The binder covers a mostly helical face of an acyl carrier protein from Myxococcota, where oily side chains lie among charged ones and the bordering loops offer backbone for hydrogen bonds.

Target sequence: MTREEFQANIIQYLATQASLPEGWSCGPKENLFDLGVLESFDLPRLVAHIERMLDRRADLKSRRSEVFFTLDTMYEAFVGASKEGSCAP

Starting binder, a minibinder of three helices: QERRARERIRELLRRRRLRSEREEERVLRMIAEYRPEDVAFFIEIIIEDELRRIREVRDADDRARYRIRLRRILWFILRFLRRLRRRQ

Here is the predicted structure of the unmutated complex.
Amino acid sequence: MTREEFQANIIQYLATQASLPEGWSCGPKENLFDLGVLESFDLPRLVAHIERMLDRRADLKSRRSEVFFTLDTMYEAFVGASKEGSCAP
Amino acid sequence: QERRARERIRELLRRRRLRSEREEERVLRMIAEYRPEDVAFFIEIIIEDELRRIREVRDADDRARYRIRLRRILWFILRFLRRLRRRQ
Repeated sequence: MTREEFQANIIQYLATQASLPEGWSCGPKENLFDLGVLESFDLPRLVAHIERMLDRRADLKSRRSEVFFTLDTMYEAFVGASKEGSCAP
Repeated sequence: QERRARERIRELLRRRRLRSEREEERVLRMIAEYRPEDVAFFIEIIIEDELRRIREVRDADDRARYRIRLRRILWFILRFLRRLRRRQ
């Protein structure tokens, strides 16, 4: 899954879940918590969405809350890391 | 336009903070369905976020409400932590 596909999916998810105005979007480095579209109580559902989107379990135990601060950090944590290490013997 | 969009987002966040105890309980039950290490991750973030709100809120009445909410959340989390230890 490409960075653009992943981030567009998350934008659509957030807009739907938070009932945001039509056409809402954000930049990949904008802090989603500062924007108000994401808060800690949203994270369990967001992670479940990411797991469904990627069709695999998310690795959260090695992560910190900063993973969810921006679209870029989420992509690197959930897609970038998986590509780099998923095929190790 | 951007300012209006940001104001709507802030109102949505404010409404979420006023969401009922039923909504908070529902989220905590969803967390309980995760593996124990993932549960710890979510609990840590929730506590940090609620403590941050208490420090940043300026209105004394609002701060008092967030403290009450934090106490209730901590009580629910401690019950889940006890359950997780028994699962091990």

All structures and outcomes here are inferred by computation, not measured. Each design makes a few swaps in the baseline, the best binder so far. Swapped residues always belong to the binder. Both chains have a Phe41, so watch whose is meant.

Problem: Do Arg16Phe and Ile31Leu, both in helix 1, compromise recognition of the target?

Solution: Yes, predicted recognition is badly compromised. Arg16 only grazes the target's Gln17 and Ala18, and phenylalanine finds no steady partner. Leu31 rests against target Pro44, as isoleucine does. These small differences do not explain so large a loss.

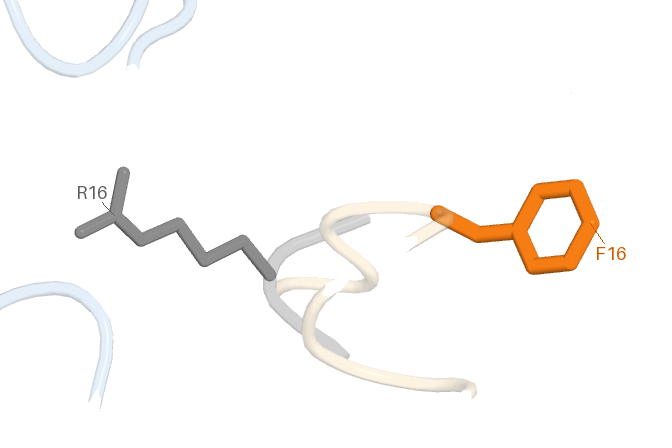
Arg16Phe, with the old binder laid onto the new pose and no target residue near enough to draw; close-ups show old side chains gray, new ones orange and target residues blue. These views use one predicted model apiece and draw its polar contacts as dashes; the text counts only contacts that most of the models share.

Problem: Would the variant with Glu50Gln in helix 2 and Val57Ser in a loop bind more weakly than the baseline, or more strongly?

Solution: More strongly, the prediction says, and both swaps enter the baseline. Glu50 brushes target Phe41, while Gln50 brushes Ser40 as well. Position 57 has no steady contact either way. Shedding a negative charge near the target's Glu39 may help, but the contacts offer little explanation.

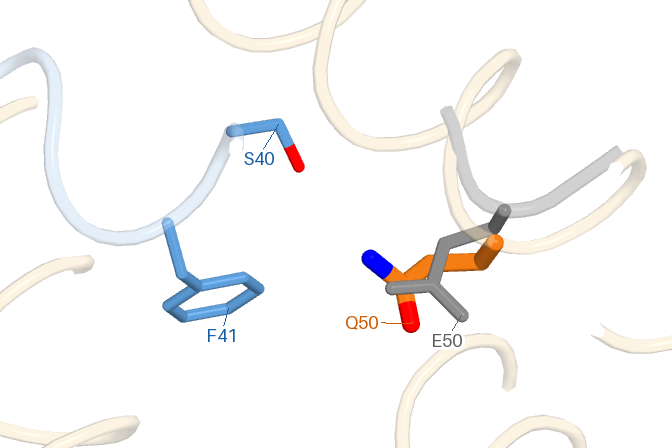
Glu50Gln beside target Ser40 and Phe41.

Problem: How do Tyr34Asp and Phe42Ile change binding?

Solution: They sharply erode predicted binding. Tyr34, in the loop after helix 1, hydrogen-bonds to the backbone of target Pro44, whereas aspartate merely grazes Arg57. Phe42 in helix 2 lies across the target's Leu43, Pro44, Val47 and Leu60, and isoleucine reaches only Pro44. Both replacements are probably too short for the job.

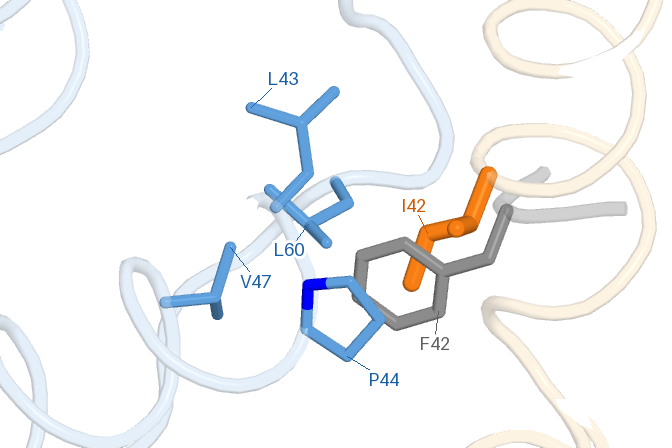
Phe42Ile with target Leu43, Pro44, Val47 and Leu60.

Problem: Do Ile46Trp in helix 2 and Ile73Met in helix 3 reduce affinity for the target?

Solution: Yes, predicted affinity falls steeply. Trp46 keeps isoleucine's contacts with target Ser40 and Phe41, adding Pro44 and a hydrogen bond to the Ser40 backbone. Met73 still meets target Phe41. However, binder Val27 loses Pro44 and binder Arg69 loses Phe41, so the bulky ring may gain its contacts at its neighbours' expense.

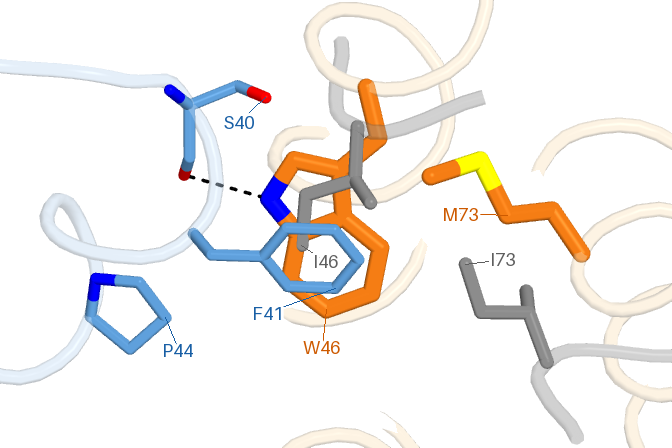
Ile46Trp and Ile73Met with target Ser40, Phe41 and Pro44.

Problem: Do Arg10Ala, Phe42Thr and Arg69Lys, one in each helix, compromise recognition?

Solution: Yes, severely, and the prediction cannot place the binder with confidence. In the baseline, Arg10 hydrogen-bonds to the backbone of target Asp34, Phe42 covers the oily patch, and Arg69 pairs with target Glu39 while touching Phe41. A small, polar threonine at 42 is a plausible cause, but there are no reliable new contacts to confirm it.

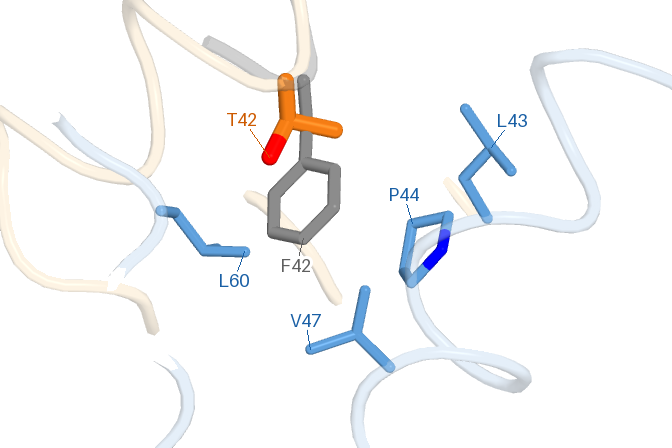
Phe42Thr with target Leu43, Pro44, Val47 and Leu60.

Problem: Would the Arg26Tyr and Ile73Leu variant bind more weakly than the baseline, or more strongly?

Solution: Probably neither; the predictions are roughly equal, and the baseline stays. Arg26 in helix 1 sits near the like charge of target Arg45, whereas tyrosine lies against that residue. Leu73 gives up isoleucine's hold on target Phe41. A gain may offset a loss, or neither may matter much.

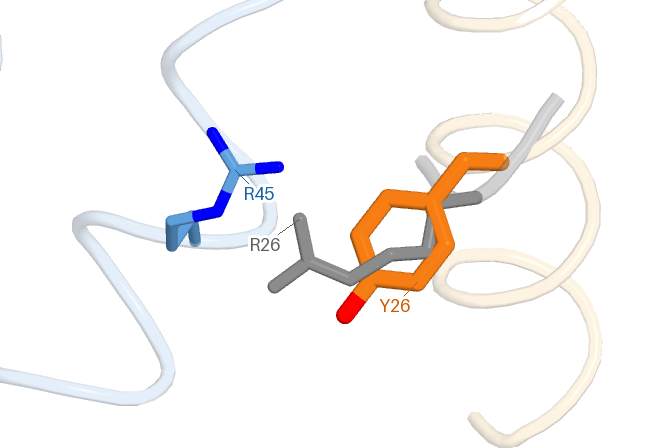
Arg26Tyr beside target Arg45.

Problem: Briefly, how do Arg26Lys, Tyr34His and Ile46Glu change binding?

Solution: They erode predicted binding. Lys26 leaves the vicinity of target Arg45, and His34 loses tyrosine's hydrogen bond to the target's Pro44 backbone. Glu46 hydrogen-bonds to target Ser40 and still meets Phe41, but puts a charge against an oily ring. That mismatch or the lost tyrosine could be responsible.

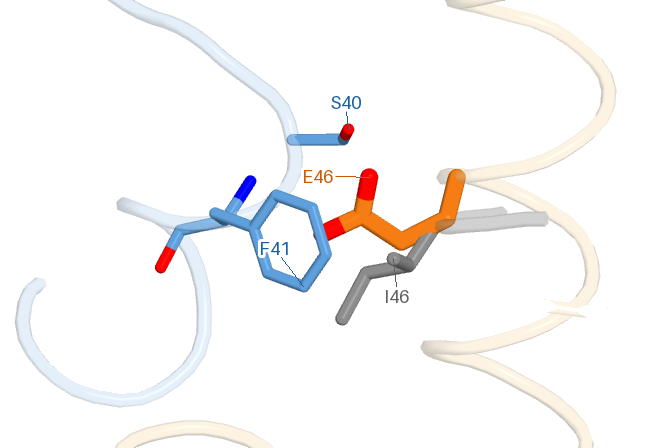
Ile46Glu with target Ser40 and Phe41.

Problem: Do Glu24Lys and Met30Glu, both in helix 1, reduce affinity?

Solution: No, predicted affinity increases, and this design becomes the baseline. Lys24 keeps glutamate's contact with target Phe41 and adds a salt bridge to Glu39. Glu30 gives up methionine's contact with target Pro44 but forms a salt bridge with Arg45. Each new charge faces its opposite, which probably explains the gain, though their shares are unknown.

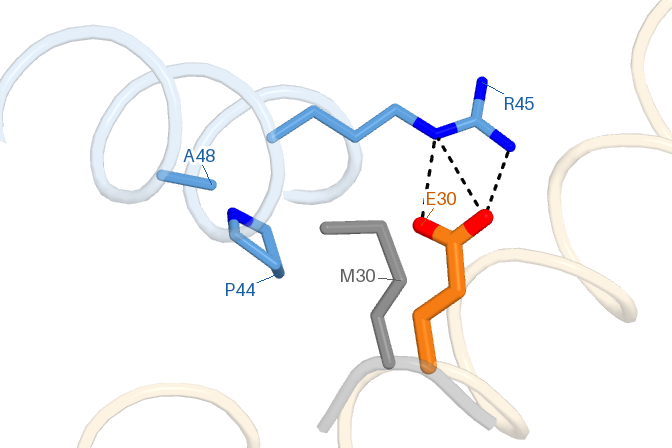
Met30Glu with target Pro44, Arg45 and Ala48.

Problem: Do Leu13Ile and Leu28Phe, both in helix 1, compromise recognition?

Solution: Yes, predicted recognition is compromised. Ile13 touches the target's Gly36 and Val37, and Phe28 touches its Phe41, just as the leucines do. With the partners unchanged, the contacts leave the loss unexplained.

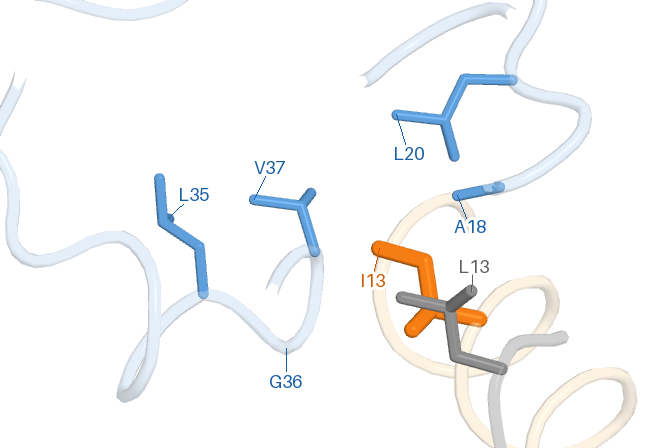
Leu13Ile among target Ala18, Leu20, Leu35, Gly36 and Val37.

Problem: Would the variant with Ile9Arg, Glu37Gly and Asp38Asn bind more weakly than the baseline, or more strongly?

Solution: More strongly, most likely, and the predicted gain carries all three into the baseline. Arg9 in helix 1 drops isoleucine's contact with target Pro21. At the start of helix 2, Gly37 just brushes target Lys61, where glutamate has no steady partner. Asn38 stays against target Leu60 and adds hydrogen bonds to the Ala58 and Leu60 backbone.

Unlike aspartate, asparagine can donate hydrogen bonds from its side chain, so it may suit this loop, although its effect is not isolated. Elsewhere, binder Tyr34 gains target Val47, and Lys24 loses its salt bridge.

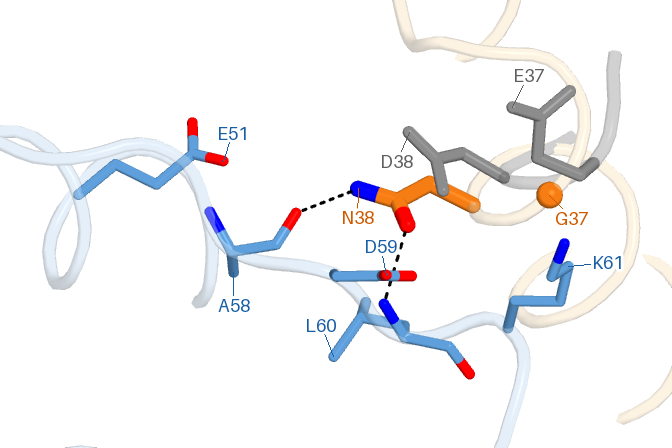
Asp38Asn and Glu37Gly with target Glu51, Ala58, Asp59, Leu60 and Lys61.

Problem: In short, how do Arg14Leu in helix 1 and Asp49Arg in helix 2 change binding?

Solution: They erode predicted binding. Leu14 reaches target Gly36 and Glu39, where arginine has no steady contact. Arg49 removes a like-charge encounter with target Glu39 and lies against Phe33 and Ser40, but loses aspartate's hydrogen bond to Ser40. The binder shifts, and its Val27 and Tyr34 lose contacts, suggesting that the long side chain fits poorly.

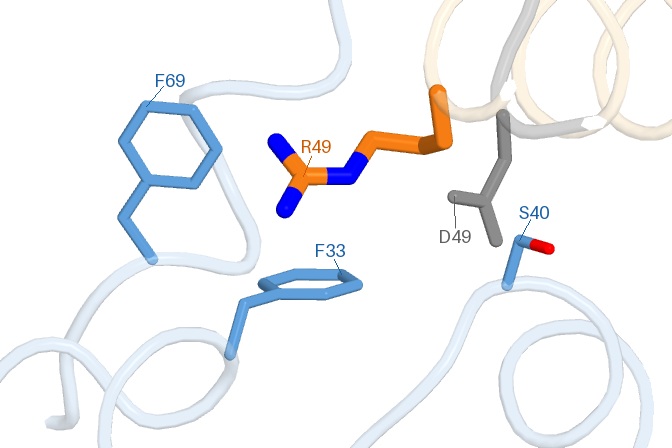
Asp49Arg with target Phe33, Ser40 and Phe69.

Problem: Do Val27Ile in helix 1 and Ile43Ala in helix 2 reduce affinity?

Solution: Yes, predicted affinity drops sharply. Val27 nestles among the target's Phe41, Pro44 and Arg45, and isoleucine loses Phe41. Binder Tyr34 also loses its backbone hydrogen bonds. Position 43 has no steady target contact either way, but alanine might weaken the binder's own core, so either swap could be at fault.

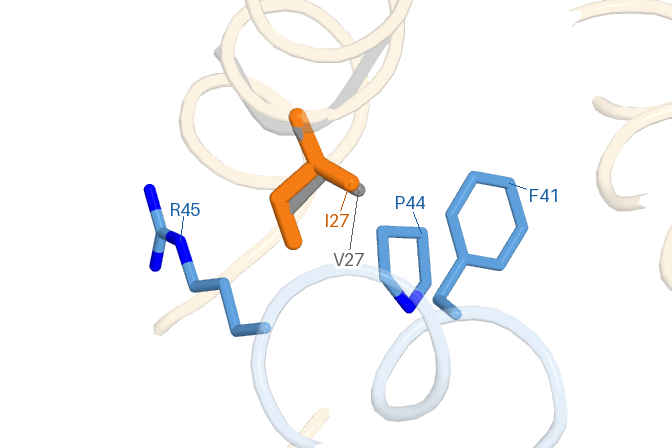
Val27Ile with target Phe41, Pro44 and Arg45.

Problem: Do Arg14Leu and Asp49Arg, joined by Trp75Arg in helix 3, compromise recognition?

Solution: Yes, predicted recognition is compromised. Positions 14 and 75 make no steady target contact before or after. Arg49 again trades the hydrogen bond to target Ser40 for contact with Phe33, the binder shifts, and its Val27 loses target Phe41. Adding Trp75Arg does not rescue the pair.

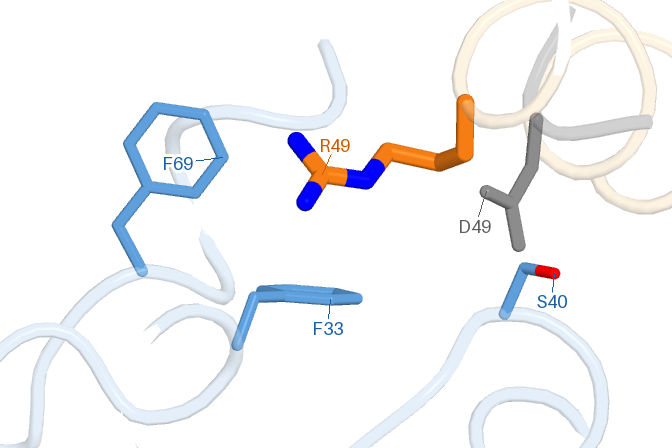
Asp49Arg with target Phe33, Ser40 and Phe69.

Problem: Would the Lys24Gln and Arg53Met variant bind more weakly than the baseline, or more strongly?

Solution: Much more weakly, according to the prediction. Gln24 touches target Phe41 as lysine does. Arg53 in helix 2 forms a salt bridge with target Glu39, which methionine only grazes. Binder Arg19 picks up a bridge to Glu39, but that apparently does not make up for removing positive charges from this region.

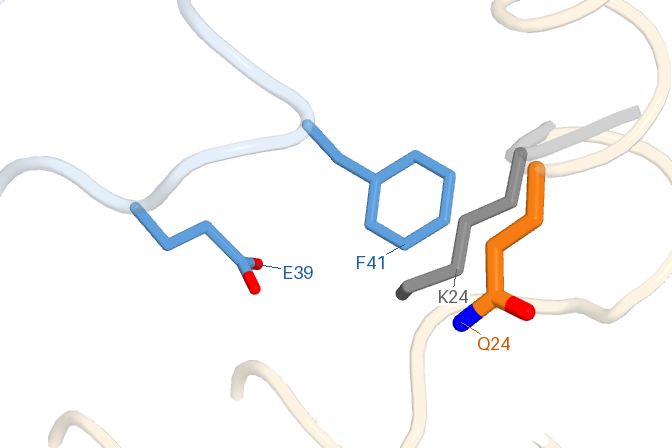
Lys24Gln with target Glu39 and Phe41.

Problem: How do Val27Tyr and Ile46Val change binding?

Solution: They greatly erode predicted binding. Tyr27 hydrogen-bonds to target Arg45 but abandons Phe41 and Pro44, while Val46 keeps isoleucine's partners, Ser40 and Phe41. As with Ile27, binder Tyr34 loses its backbone hydrogen bonds, hinting that a larger residue at 27 unseats the neighbouring loop.

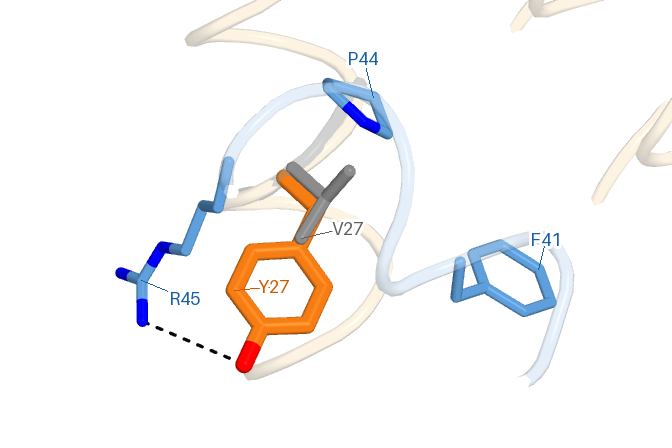
Val27Tyr with target Phe41, Pro44 and Arg45.

Problem: Do Val27Ile, Gly37Tyr and Phe42His reduce affinity?

Solution: Yes, predicted affinity decreases steeply. Ile27 again misses target Phe41. Tyr37 reaches well beyond glycine, hydrogen-bonding to target Glu51 and leaning on Arg57. His42 retains the target's Leu43 and Pro44 but loses Val47 and Leu60, and binder Tyr34 loses its backbone bonds. The new rim contacts seem a poor exchange for the oily centre.

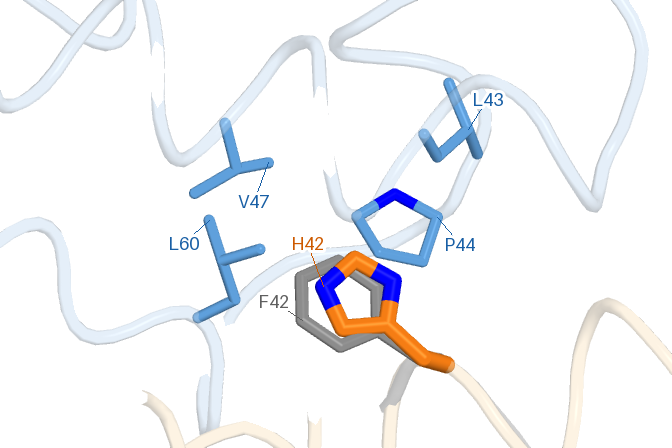
Phe42His with target Leu43, Pro44, Val47 and Leu60.

Problem: Do Arg26Phe in helix 1 and Ile45Leu in helix 2 compromise recognition?

Solution: Yes, predicted recognition suffers. Phe26 removes the like charge near target Arg45 but scarcely touches it. Leu45 keeps the target's Leu43 and Ser65 and loses Ser40. Since an earlier design with tyrosine at 26 holds steady, the altered shape at 45 is a reasonable, unproven suspect.

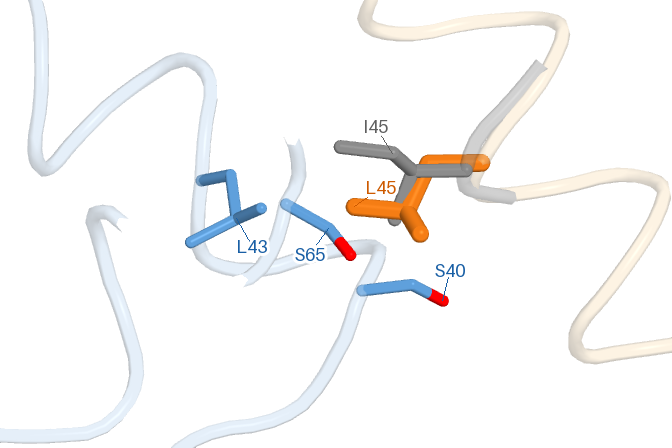
Ile45Leu with target Ser40, Leu43 and Ser65.

Problem: Would the Lys24Gln and Tyr34Ala variant bind more weakly than the baseline, or more strongly?

Solution: Far more weakly, the prediction suggests. Gln24 still meets target Phe41. Tyr34 lies against the target's Pro44 and Val47 and hydrogen-bonds to the backbone of Pro44 and Ala48, none of which alanine does. That loss is the clearest explanation, although Lys24Gln also appears in another much weaker design.

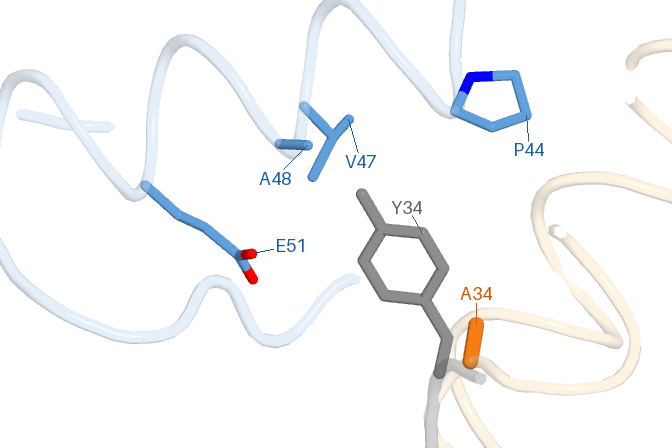
Tyr34Ala with target Pro44, Val47, Ala48 and Glu51.

Problem: Briefly, how do Leu28Met in helix 1 and Phe41Met in helix 2 change binding?

Solution: They strongly erode predicted binding. Met28 keeps leucine's contact with the target's Phe41. The binder's own Phe41 spans target Leu60, Arg63, Arg64 and Phe68, while methionine reaches only Leu60. A broad, flat ring probably covers this site better than a thin, flexible chain.

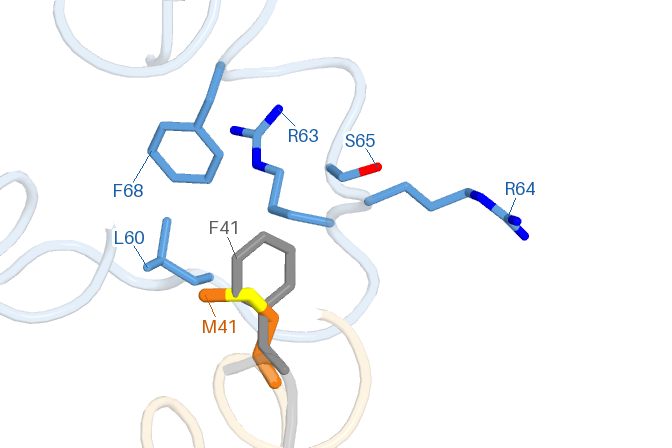
Phe41Met with target Leu60, Arg63, Arg64, Ser65 and Phe68.

The best design overall carries Ile9Arg, Glu24Lys, Met30Glu, Glu37Gly, Asp38Asn, Glu50Gln and Val57Ser. It is predicted to bind far better than the starting binder, with a confidently modelled interface.

Final sequence: QERRARERRRELLRRRRLRSEREKERVLREIAEYRPGNVAFFIEIIIEDQLRRIRESRDADDRARYRIRLRRILWFILRFLRRLRRRQ

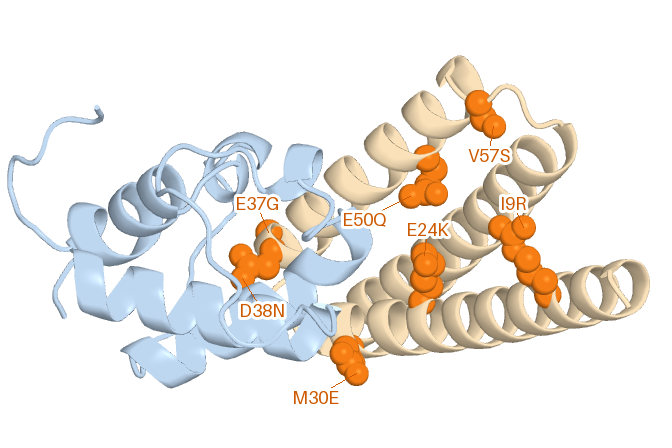
The whole final complex, target pale blue and binder pale orange, with side chains that differ from the start as orange spheres.

What does this target want? Because the swaps come in groups, the lessons for single positions are inferences. The predictions favor an aromatic centre on the binder: Phe42 over the target's Leu43, Pro44, Val47 and Leu60, Phe41 between its Leu60 and Phe68, and Tyr34 reaching its Pro44 and Ala48 backbone. Around the target's Ser40 and Phe41, they favor keeping the compact, oily Val27, Leu28, Ile45 and Ile46, with Asp49 hydrogen-bonding to Ser40.

At the rim, the predictions favor matched polar groups: binder Glu23 and Glu30 facing target Arg45, Arg53 facing Glu39 with Lys24 nearby, and Asn38 bonding to the loop backbone at Ala58 and Leu60. They argue against replacing the central aromatics, enlarging position 27, resizing or charging 46, putting arginine at 49, or accepting a new contact that displaces those already holding the centre.